Our target is a bacterial DNA transformation protein.

Here is its sequence: MSVSSDFLQYVIEQLTPIARISSRRMFGGVGLYADEFFFALIDDDTVYFKVDDSNRDDYVARGCKAFRPFADDPTYSMSYFELPADVLEDVDLLRPWARKSFAVAASAAAAKQRRAAKKPATRAKRAKAVAGRKKR

And here is the minibinder we start from: SAKEAIKRYIRYLKTMFKYLIMDTEQLIEDLKEAGGDGTKEKLSIKKFLEWLDEILGLMAKISRNLIKAIKQYIKEN

Predicted complex (target, then binder):
């Protein structure tokens, strides 16, 4: 299973009017970043956008499925949902869907960055103690 | 069966490690392409760490299910 160069180029072309897009090969497919935030992935010429509770209903209403790293096992579905083809094909429709996923990705990245930067020595010590208790 | 679930979860973990290795090798190449440009290096590392967090979360979930399957196998035998 792979990502064709034509499909990748098309997806980037559609997103470029909306944000500064870059890509990185990962997990046997391609990851997409807006201004450095990982918001989407492409696998088997299907594009999936990052989803949380704020935008999940848009995808569920369209019958979109979550990405499955193991095709026959929904247990390990990730929080990236199939983008409807009609949305991908129309930049005016795509813009609000993409911006919601950018916000989801940016919020997640900011939270991780704050934890990593906050009092590293004290945080590492506390995180170790908490992790030990919570993992029991 | 618990034995079949164990085999399946081990197969999933093997696949995840394969892609983790490939993705890490890609990071090394990205850093070489940056040629010592600190801004490009920081961006490449940030992108990798963000994806790494997703991969590690998924691997943790598979590992927890593997533990459950092993406990069930011991209970049955």
């Amino acid at each position: 299973m792979s990502v064709s160069s034509d499909f990748l180029q098309y997806v980037i072309e559609q997103l470029t009017p909306i944000a500064r897009i870059s890509s990185r090969r990962m997990f046997g497919g391609v990851g997409l970043y807006a201004d450095e935030f990982f918001f989407a992935l492409i696998d088997d010429d299907t594009v999936y956008f990052k989803v949380d509770d704020s935008n999940r209903d848009d995808y569920v209403a369209r019958g979109c499925k979550a990405f499955r790293p193991f095709a026959d096992d929904p247990t390990y579905s990730m929080s990236y949902f199939e983008l409807p083809a009609d949305v991908l094909e129309d930049v005016d429709l795509l813009r609000p869907w993409a911006r919601k996923s950018f916000a989801v990705a940016a919020s997640a990245a900011a939270a991780k960055q704050r934890r990593a930067a906050k009092k590293p020595a004290t945080r590492a010590k506390r995180a170790k103690a908490v992790a030990g208790r919570k993992k029991r | 069966s618990a034995k079949e679930a164990i085999k399946r979860y081990i197969r999933y973990l093997k696949t995840m490690f394969k892609y983790l290795i490939m993705d890490t090798e890609q990071l090394i190449e990205d850093l070489k392409e940056a040629g010592g440009d600190g801004t490009k290096e920081k961006l490449s590392i940030k992108k990798f760490l963000e994806w790494l967090d997703e991969i590690l979360g998924l691997m943790a979930k598979i590992s927890r299910n593997l533990i459950k399957a092993i406990k069930q196998y011991i209970k049955e035998n």

Every structure and outcome that follows comes from computation, and none from an experiment.

We begin with K46→T, in the binder's second helix, where the lysine forms a salt bridge with target E36. What happens to predicted binding is that it stays put. The threonine finds no lasting contact, so the bridge looks dispensable. The starting design remains our parent sequence, the best so far and the one we build on.

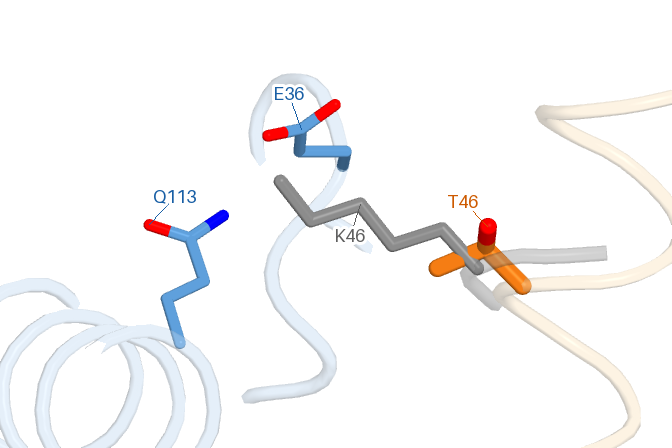
Binder K46→T is shown with the old side chain in gray, the new one in orange, and target E36 and Q113 in blue. Dashes in these pictures mark polar contacts in a single prediction; the text counts only contacts that most of the models share.

Round two pairs Y12→M with K61→S. Y12, in the first helix, lies against target F70, D73 and Y76 and hydrogen-bonds to D73. K61, in the second, touches target T75 and Y76 and bonds to the T75 backbone. With both installed, we have a binder predicted to be inferior. It cannot be placed reliably on the target, and either replacement could be responsible.

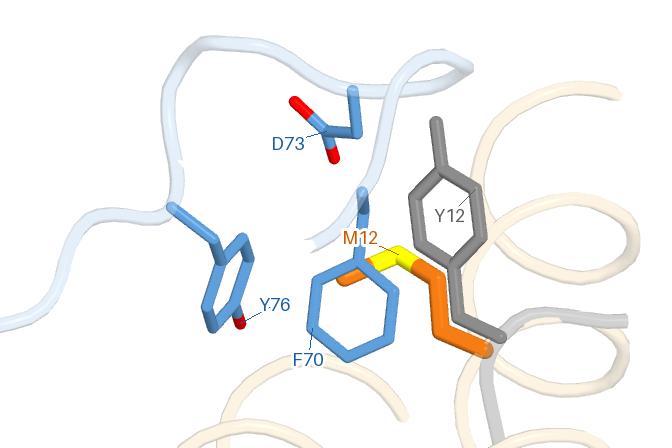
Binder Y12→M appears with target F70, D73 and Y76.

Next comes Y12→L alone, removing the same ring from beside target F70, D73 and Y76. This binder is expected to grip worse than the parent sequence, and its placement is again uncertain. Leucine, like methionine, is hydrophobic, so the site probably favors something more: tyrosine's flat ring, its hydroxyl, or both.

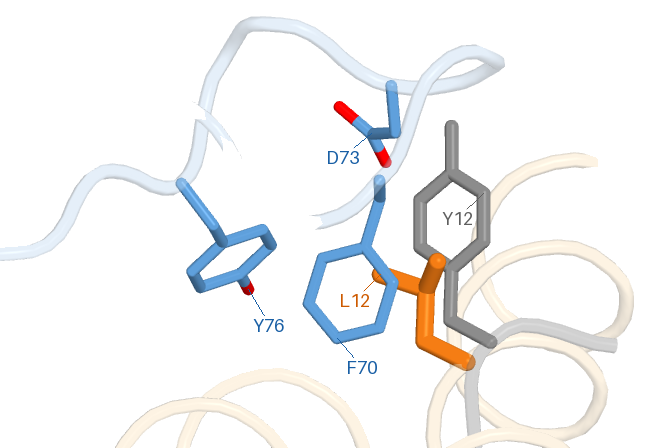
Binder Y12→L is drawn beside target F70, D73 and Y76.

Round four combines M16→I and K47→Q. M16, in the first helix, rests on target F27 and F70. K47, in the second, hydrogen-bonds to target S22 and lies along Y33, with a backbone hydrogen bond there too. The binder bearing both is predicted to stick far better, and it becomes the parent sequence.

I16 keeps both phenylalanine contacts. Q47 keeps the lysine's partners, reaches target R24 and bonds to the backbone of target D35. Elsewhere, binder R8 gains a salt bridge to target D73, while binder D23 and K46 lose their links to target R24 and E36, respectively. A neutral amide that both donates and accepts hydrogen bonds may suit an arginine's neighborhood better than lysine does, though this round cannot divide the credit.

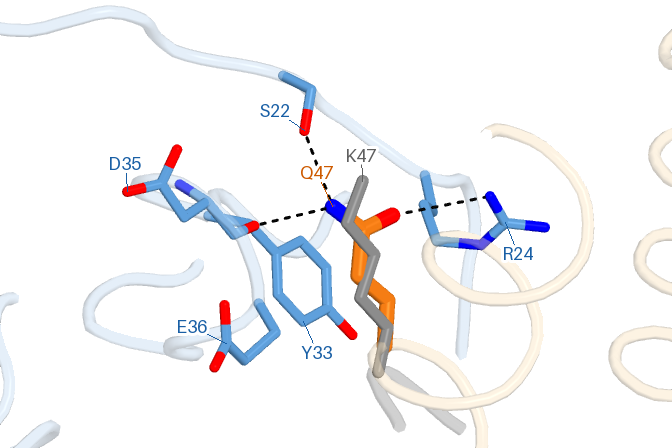
Binder K47→Q is shown among target S22, R24, Y33, D35 and E36.

Now take L58→M with N65→D, both in the second helix. L58 nestles against target P69, F70 and Y76, and N65 hydrogen-bonds to that same Y76. Computed binding holds about level, so the parent sequence stays. M58 touches target P69 and M78, and D65 preserves the hydrogen bond. Each seems similar enough to do the old job.

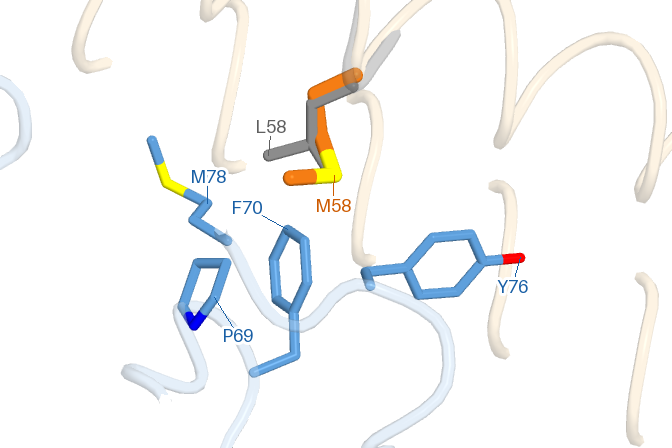
Binder L58→M appears with target P69, F70, Y76 and M78.

Round six repeats N65→D, beside target Y76, this time with L58→K at the patch of target P69, F70 and Y76. With these installed, the modelled binder proves far inferior and has no dependable placement. Since D65 is tolerated alongside methionine, the lysine is the likely cause: burying a charge among nonpolar rings is costly.

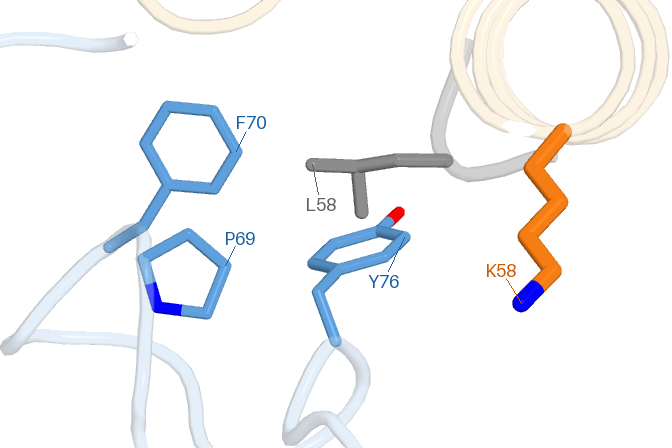
Binder L58→K is laid onto the earlier design's pose, with target P69, F70 and Y76.

Over in the first helix, we have R11→H with D23→I. R11 only grazes target D72, while D23 touches target M26 and hydrogen-bonds to the F27 backbone. This binder is predicted to grip far worse. Without a trustworthy structure, the contacts cannot tell us why, or which replacement matters.

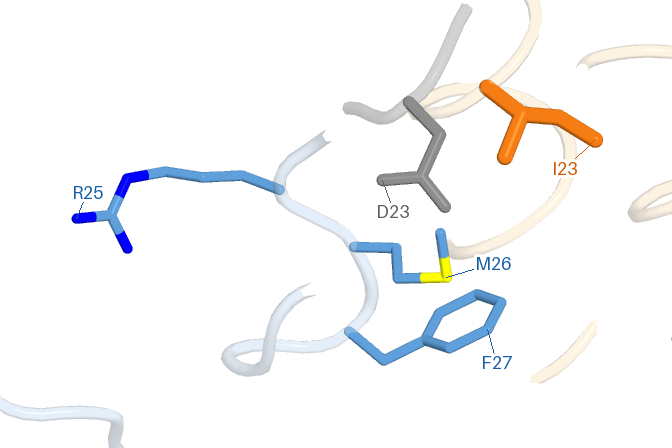
Binder D23→I is drawn with target R25, M26 and F27.

Round eight changes an aromatic residue in each helix, with Y19→E and W51→L. Y19 covers target F27 and G28, and W51 meets target M26, F27 and F38. The binder bearing these is expected to stick far worse than the parent sequence, and its position is unresolved. A carboxylate beside target F27 is a plausible liability, but we cannot separate it from the change at binder position 51.

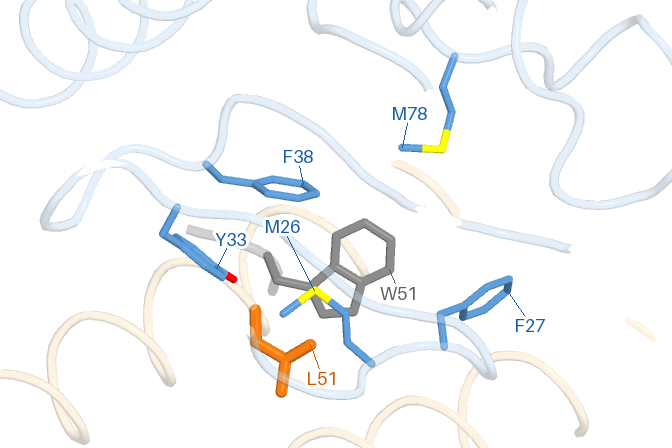
Binder W51→L is laid onto the earlier design's pose, with target M26, F27, Y33, F38 and M78.

Next are S44→D and E50→R, in the second helix. S44 brushes target R24, and E50 forms a salt bridge with target K112. What happens to predicted binding is very little, and neither is kept. D44 now pairs with target R24, R50 lies against target E36 and A109, and binder Q47 also reaches E36. One salt bridge gained may simply offset one lost.

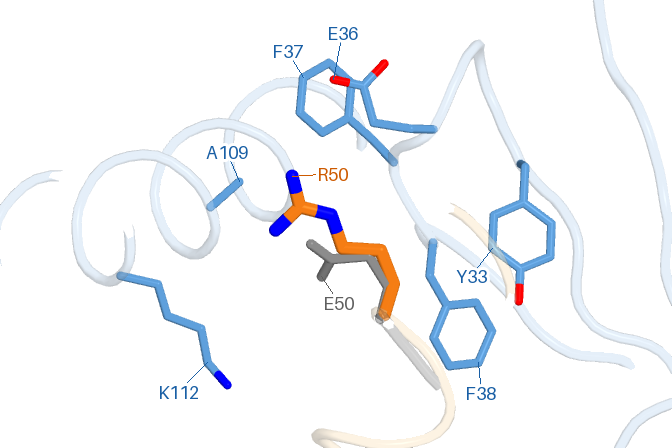
Binder E50→R is shown with target Y33, E36, F37, F38, A109 and K112.

Round ten makes W51→A and L58→V, both in the second helix. The tryptophan sits against target M26, F27 and F38, and the leucine against target P69, F70 and Y76. With these installed, the prediction is a superior binder, and this is our new parent sequence.

A51 retains only target M26, and V58 touches target Y76 and M78. Binder L20 picks up target F27 as binder I16 lets go of it, and binder R8 and Y9 lose target D73 and Y76, respectively. Those contacts do not readily explain the gain. Perhaps smaller side chains let the helices settle differently, but neither replacement is tested alone.

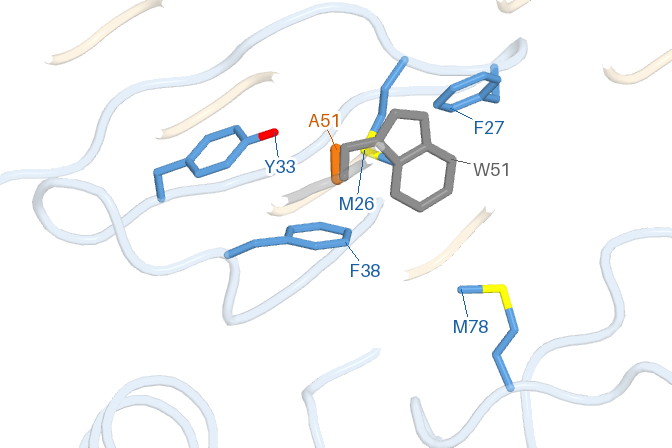
Binder W51→A appears with target M26, F27, Y33, F38 and M78.

Now consider D30→E, which lengthens a first-helix acid that forms a salt bridge with target R24. This binder is computed to grip worse. The bridge survives, but farther along, binder Y12 loses its hydrogen bond to target D73, even as binder R11 and Y12 reach target D72 and binder Y9 regains target Y76. The extra carbon may nudge the whole helix into a less favorable position.

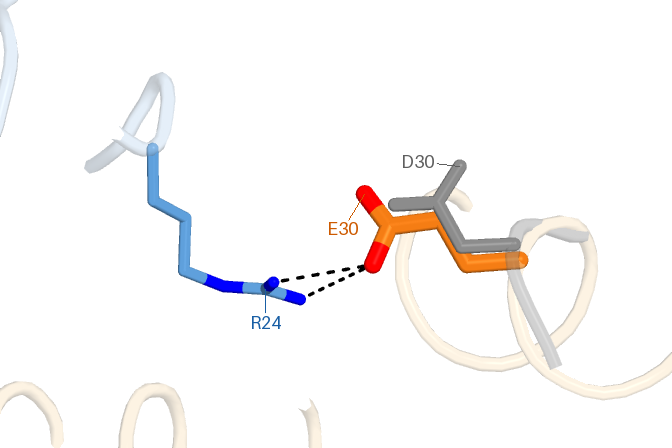
Binder D30→E is drawn with target R24.

Round twelve returns to D23→I, now alone. The aspartate still touches target M26 and bonds to the F27 backbone. The binder bearing it is predicted to stick better than the parent sequence, and takes its place.

I23 itself only skims target R25 and M26, but binder M22 now settles against both, and binder S44 hydrogen-bonds to target R24. Binder L20 loses target F27, binder V58 loses target Y76, and binder Q47 gives up its backbone bond with target Y33. The benefit may therefore come through repositioning. As for the contrast with round seven, it could reflect R11→H there, or the different residues at binder positions 51 and 58.

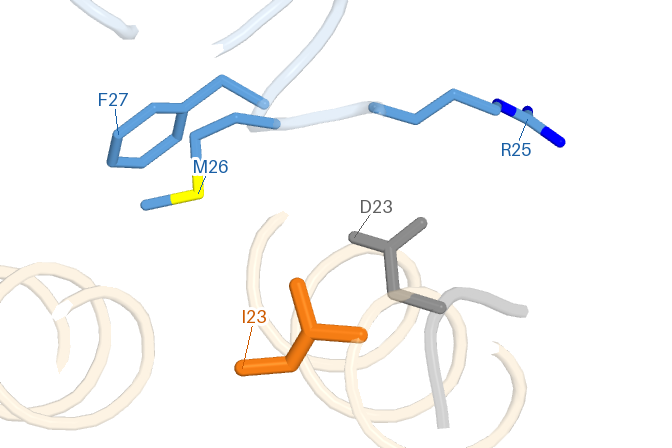
Binder D23→I is shown beside target R25, M26 and F27.

Next come L43→K and D53→H, in the second helix. L43 leans on target D35 and E36, and D53 forms a salt bridge with target K112. Here predicted binding goes down. K43 touches only D35, and H53 stays against K112 without the bridge. Losing that charge pair, the leucine's packing, or both may outweigh new contacts made by binder Q26, Q47 and E54.

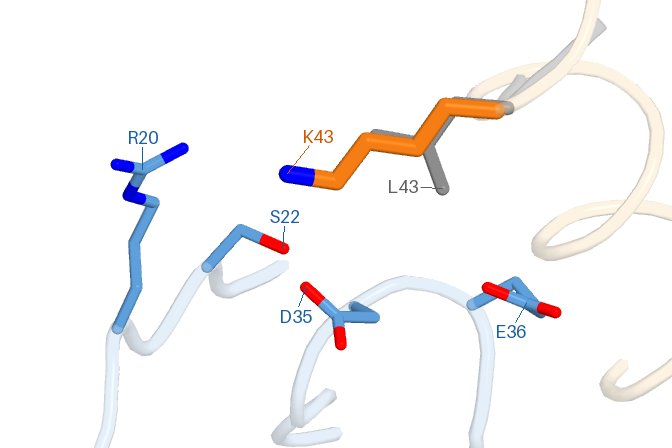
Binder L43→K appears with target R20, S22, D35 and E36.

Round fourteen restores two starting residues, through I16→M and V58→L. At this point I16 touches target F27, and V58 touches target P69 and M78. With both installed, the modelled binder proves about equivalent, so the parent sequence stands. M16 adds target F70 and L58 adds target F27, which suggests that extra hydrophobic contact here buys little.

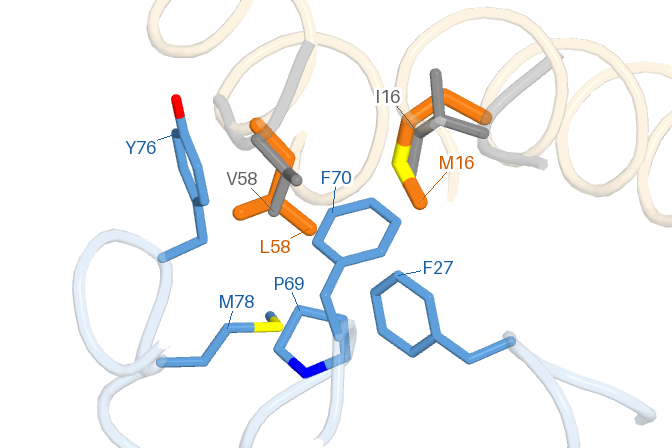
Binder V58→L and I16→M are shown with target F27, P69, F70, Y76 and M78.

Then we have Y19→N with L43→I. The tyrosine lies over target F27 and G28, and the leucine against target D35 and E36. This binder is expected to grip worse. N19 still touches F27 and bonds to its backbone, but I43 hardly reaches its two partners, and binder I55 loses target M26. A new hydrogen bond apparently cannot make up for looser packing, whichever replacement is chiefly responsible.

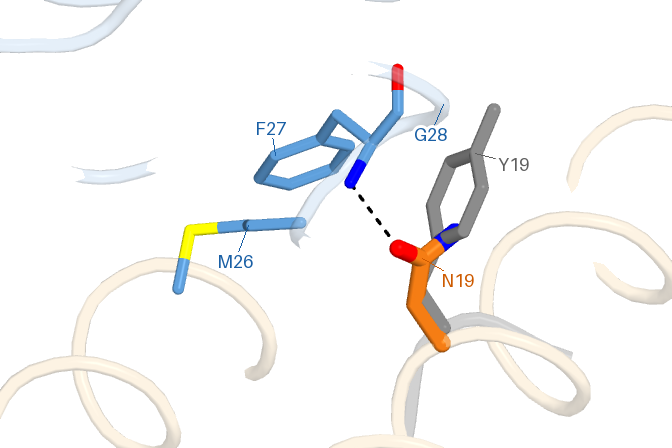
Binder Y19→N is drawn with target M26, F27 and G28.

Round sixteen brings R11→K and S44→N. R11 has no persistent partner on the target, while S44 hydrogen-bonds to target R24. The binder bearing both is predicted to stick about as well as the parent sequence, which we keep. K11 stays free, N44 makes the same bond, and binder Q47 also comes against R24. The chemistry seems essentially preserved.

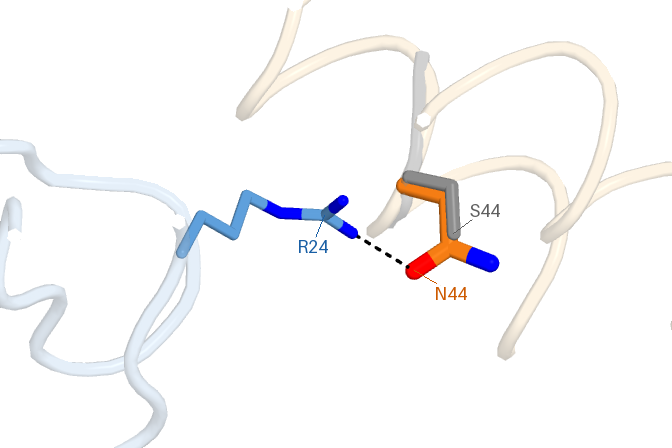
Binder S44→N appears beside target R24.

Now for Q47→N and E54→D, in the second helix. Q47 hydrogen-bonds to target S22, R24 and the D35 backbone, and touches Y33 and E36. E54 lies among target F38, M78 and Y80, with a salt bridge to K50 and a hydrogen bond to Y80. What happens to predicted binding is that it falls steeply, leaving no reliable placement. Each replacement keeps its functional group but is one carbon shorter, so reach probably matters at one or both sites.

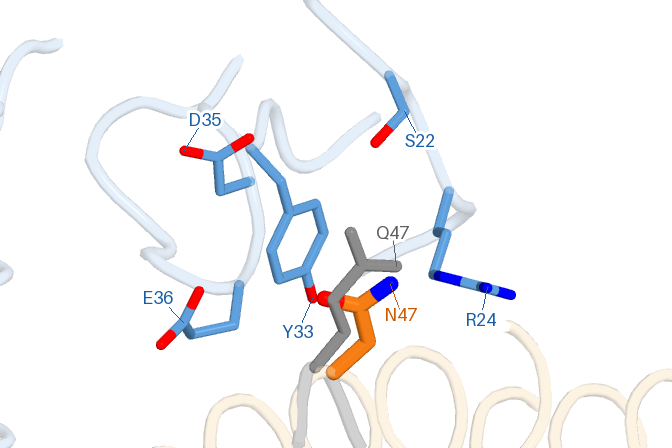
Binder Q47→N is laid onto the earlier design's pose, with target S22, R24, Y33, D35 and E36.

Round eighteen takes I16→M alone, where the isoleucine rests on target F27. With it installed, we get a binder predicted to be about equivalent, and the parent sequence is unchanged. M16 touches target F27 and F70, and binder K61 bonds to the backbone of target T75. The two residues look interchangeable here, which points to K47→Q as the likelier source of the gain in round four, although the surrounding sequence differs.

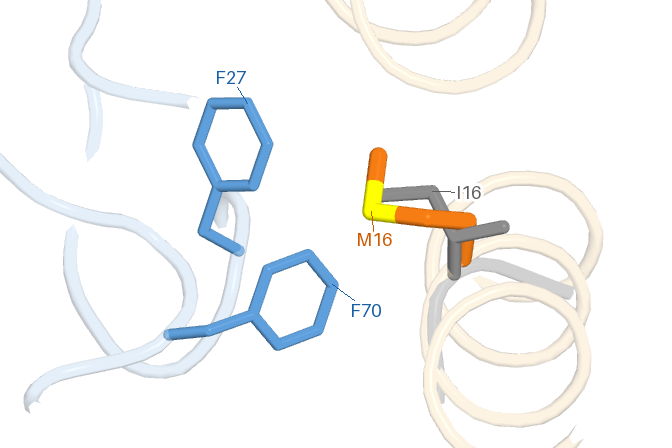
Binder I16→M is shown with target F27 and F70.

So the best design overall is the one from round twelve. It carries M16→I, D23→I, K47→Q, W51→A and L58→V, has a confidently modelled interface, and is predicted to bind far better than the start.

Here is its sequence: SAKEAIKRYIRYLKTIFKYLIMITEQLIEDLKEAGGDGTKEKLSIKQFLEALDEILGVMAKISRNLIKAIKQYIKEN

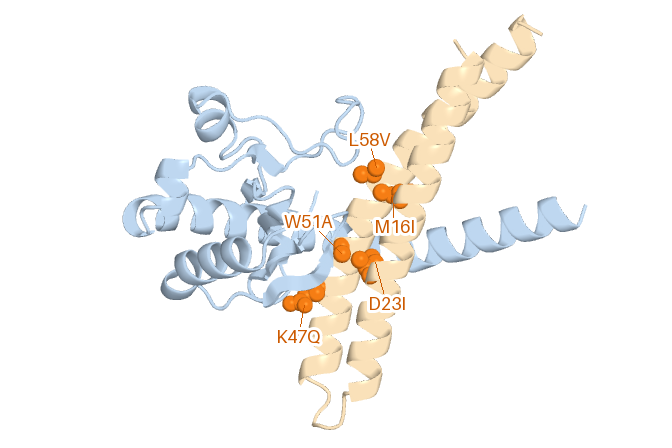
The whole final complex is shown with the target in pale blue, the binder in pale orange, and the side chains that differ from the start as orange spheres.

What, then, does this target want? Along the binder's first helix, the predictions favor tyrosines at 12 and 19, the former against target F70, D73 and Y76 and the latter over target F27 and G28. Isoleucine or methionine serves between them at 16, and aspartate is preferred to glutamate at 30, facing target R24. Along the second helix, they favor long polar side chains: glutamine at 47 for target S22, R24 and D35, and glutamate at 54 for target K50 and Y80. They also favor the small nonpolar pair of alanine at 51 and valine at 58 and, in that setting, isoleucine at 23.

Binder positions 44, 46, 50 and 65 appear to tolerate some change. The predictions argue against swapping the ring at 12 for an aliphatic chain or putting lysine at 58. More tentatively, because the evidence comes from paired replacements, they argue against a smaller polar residue at 19, shortening 47 and 54, and giving up the leucine at 43 or the acid at 53 that pairs with target K112.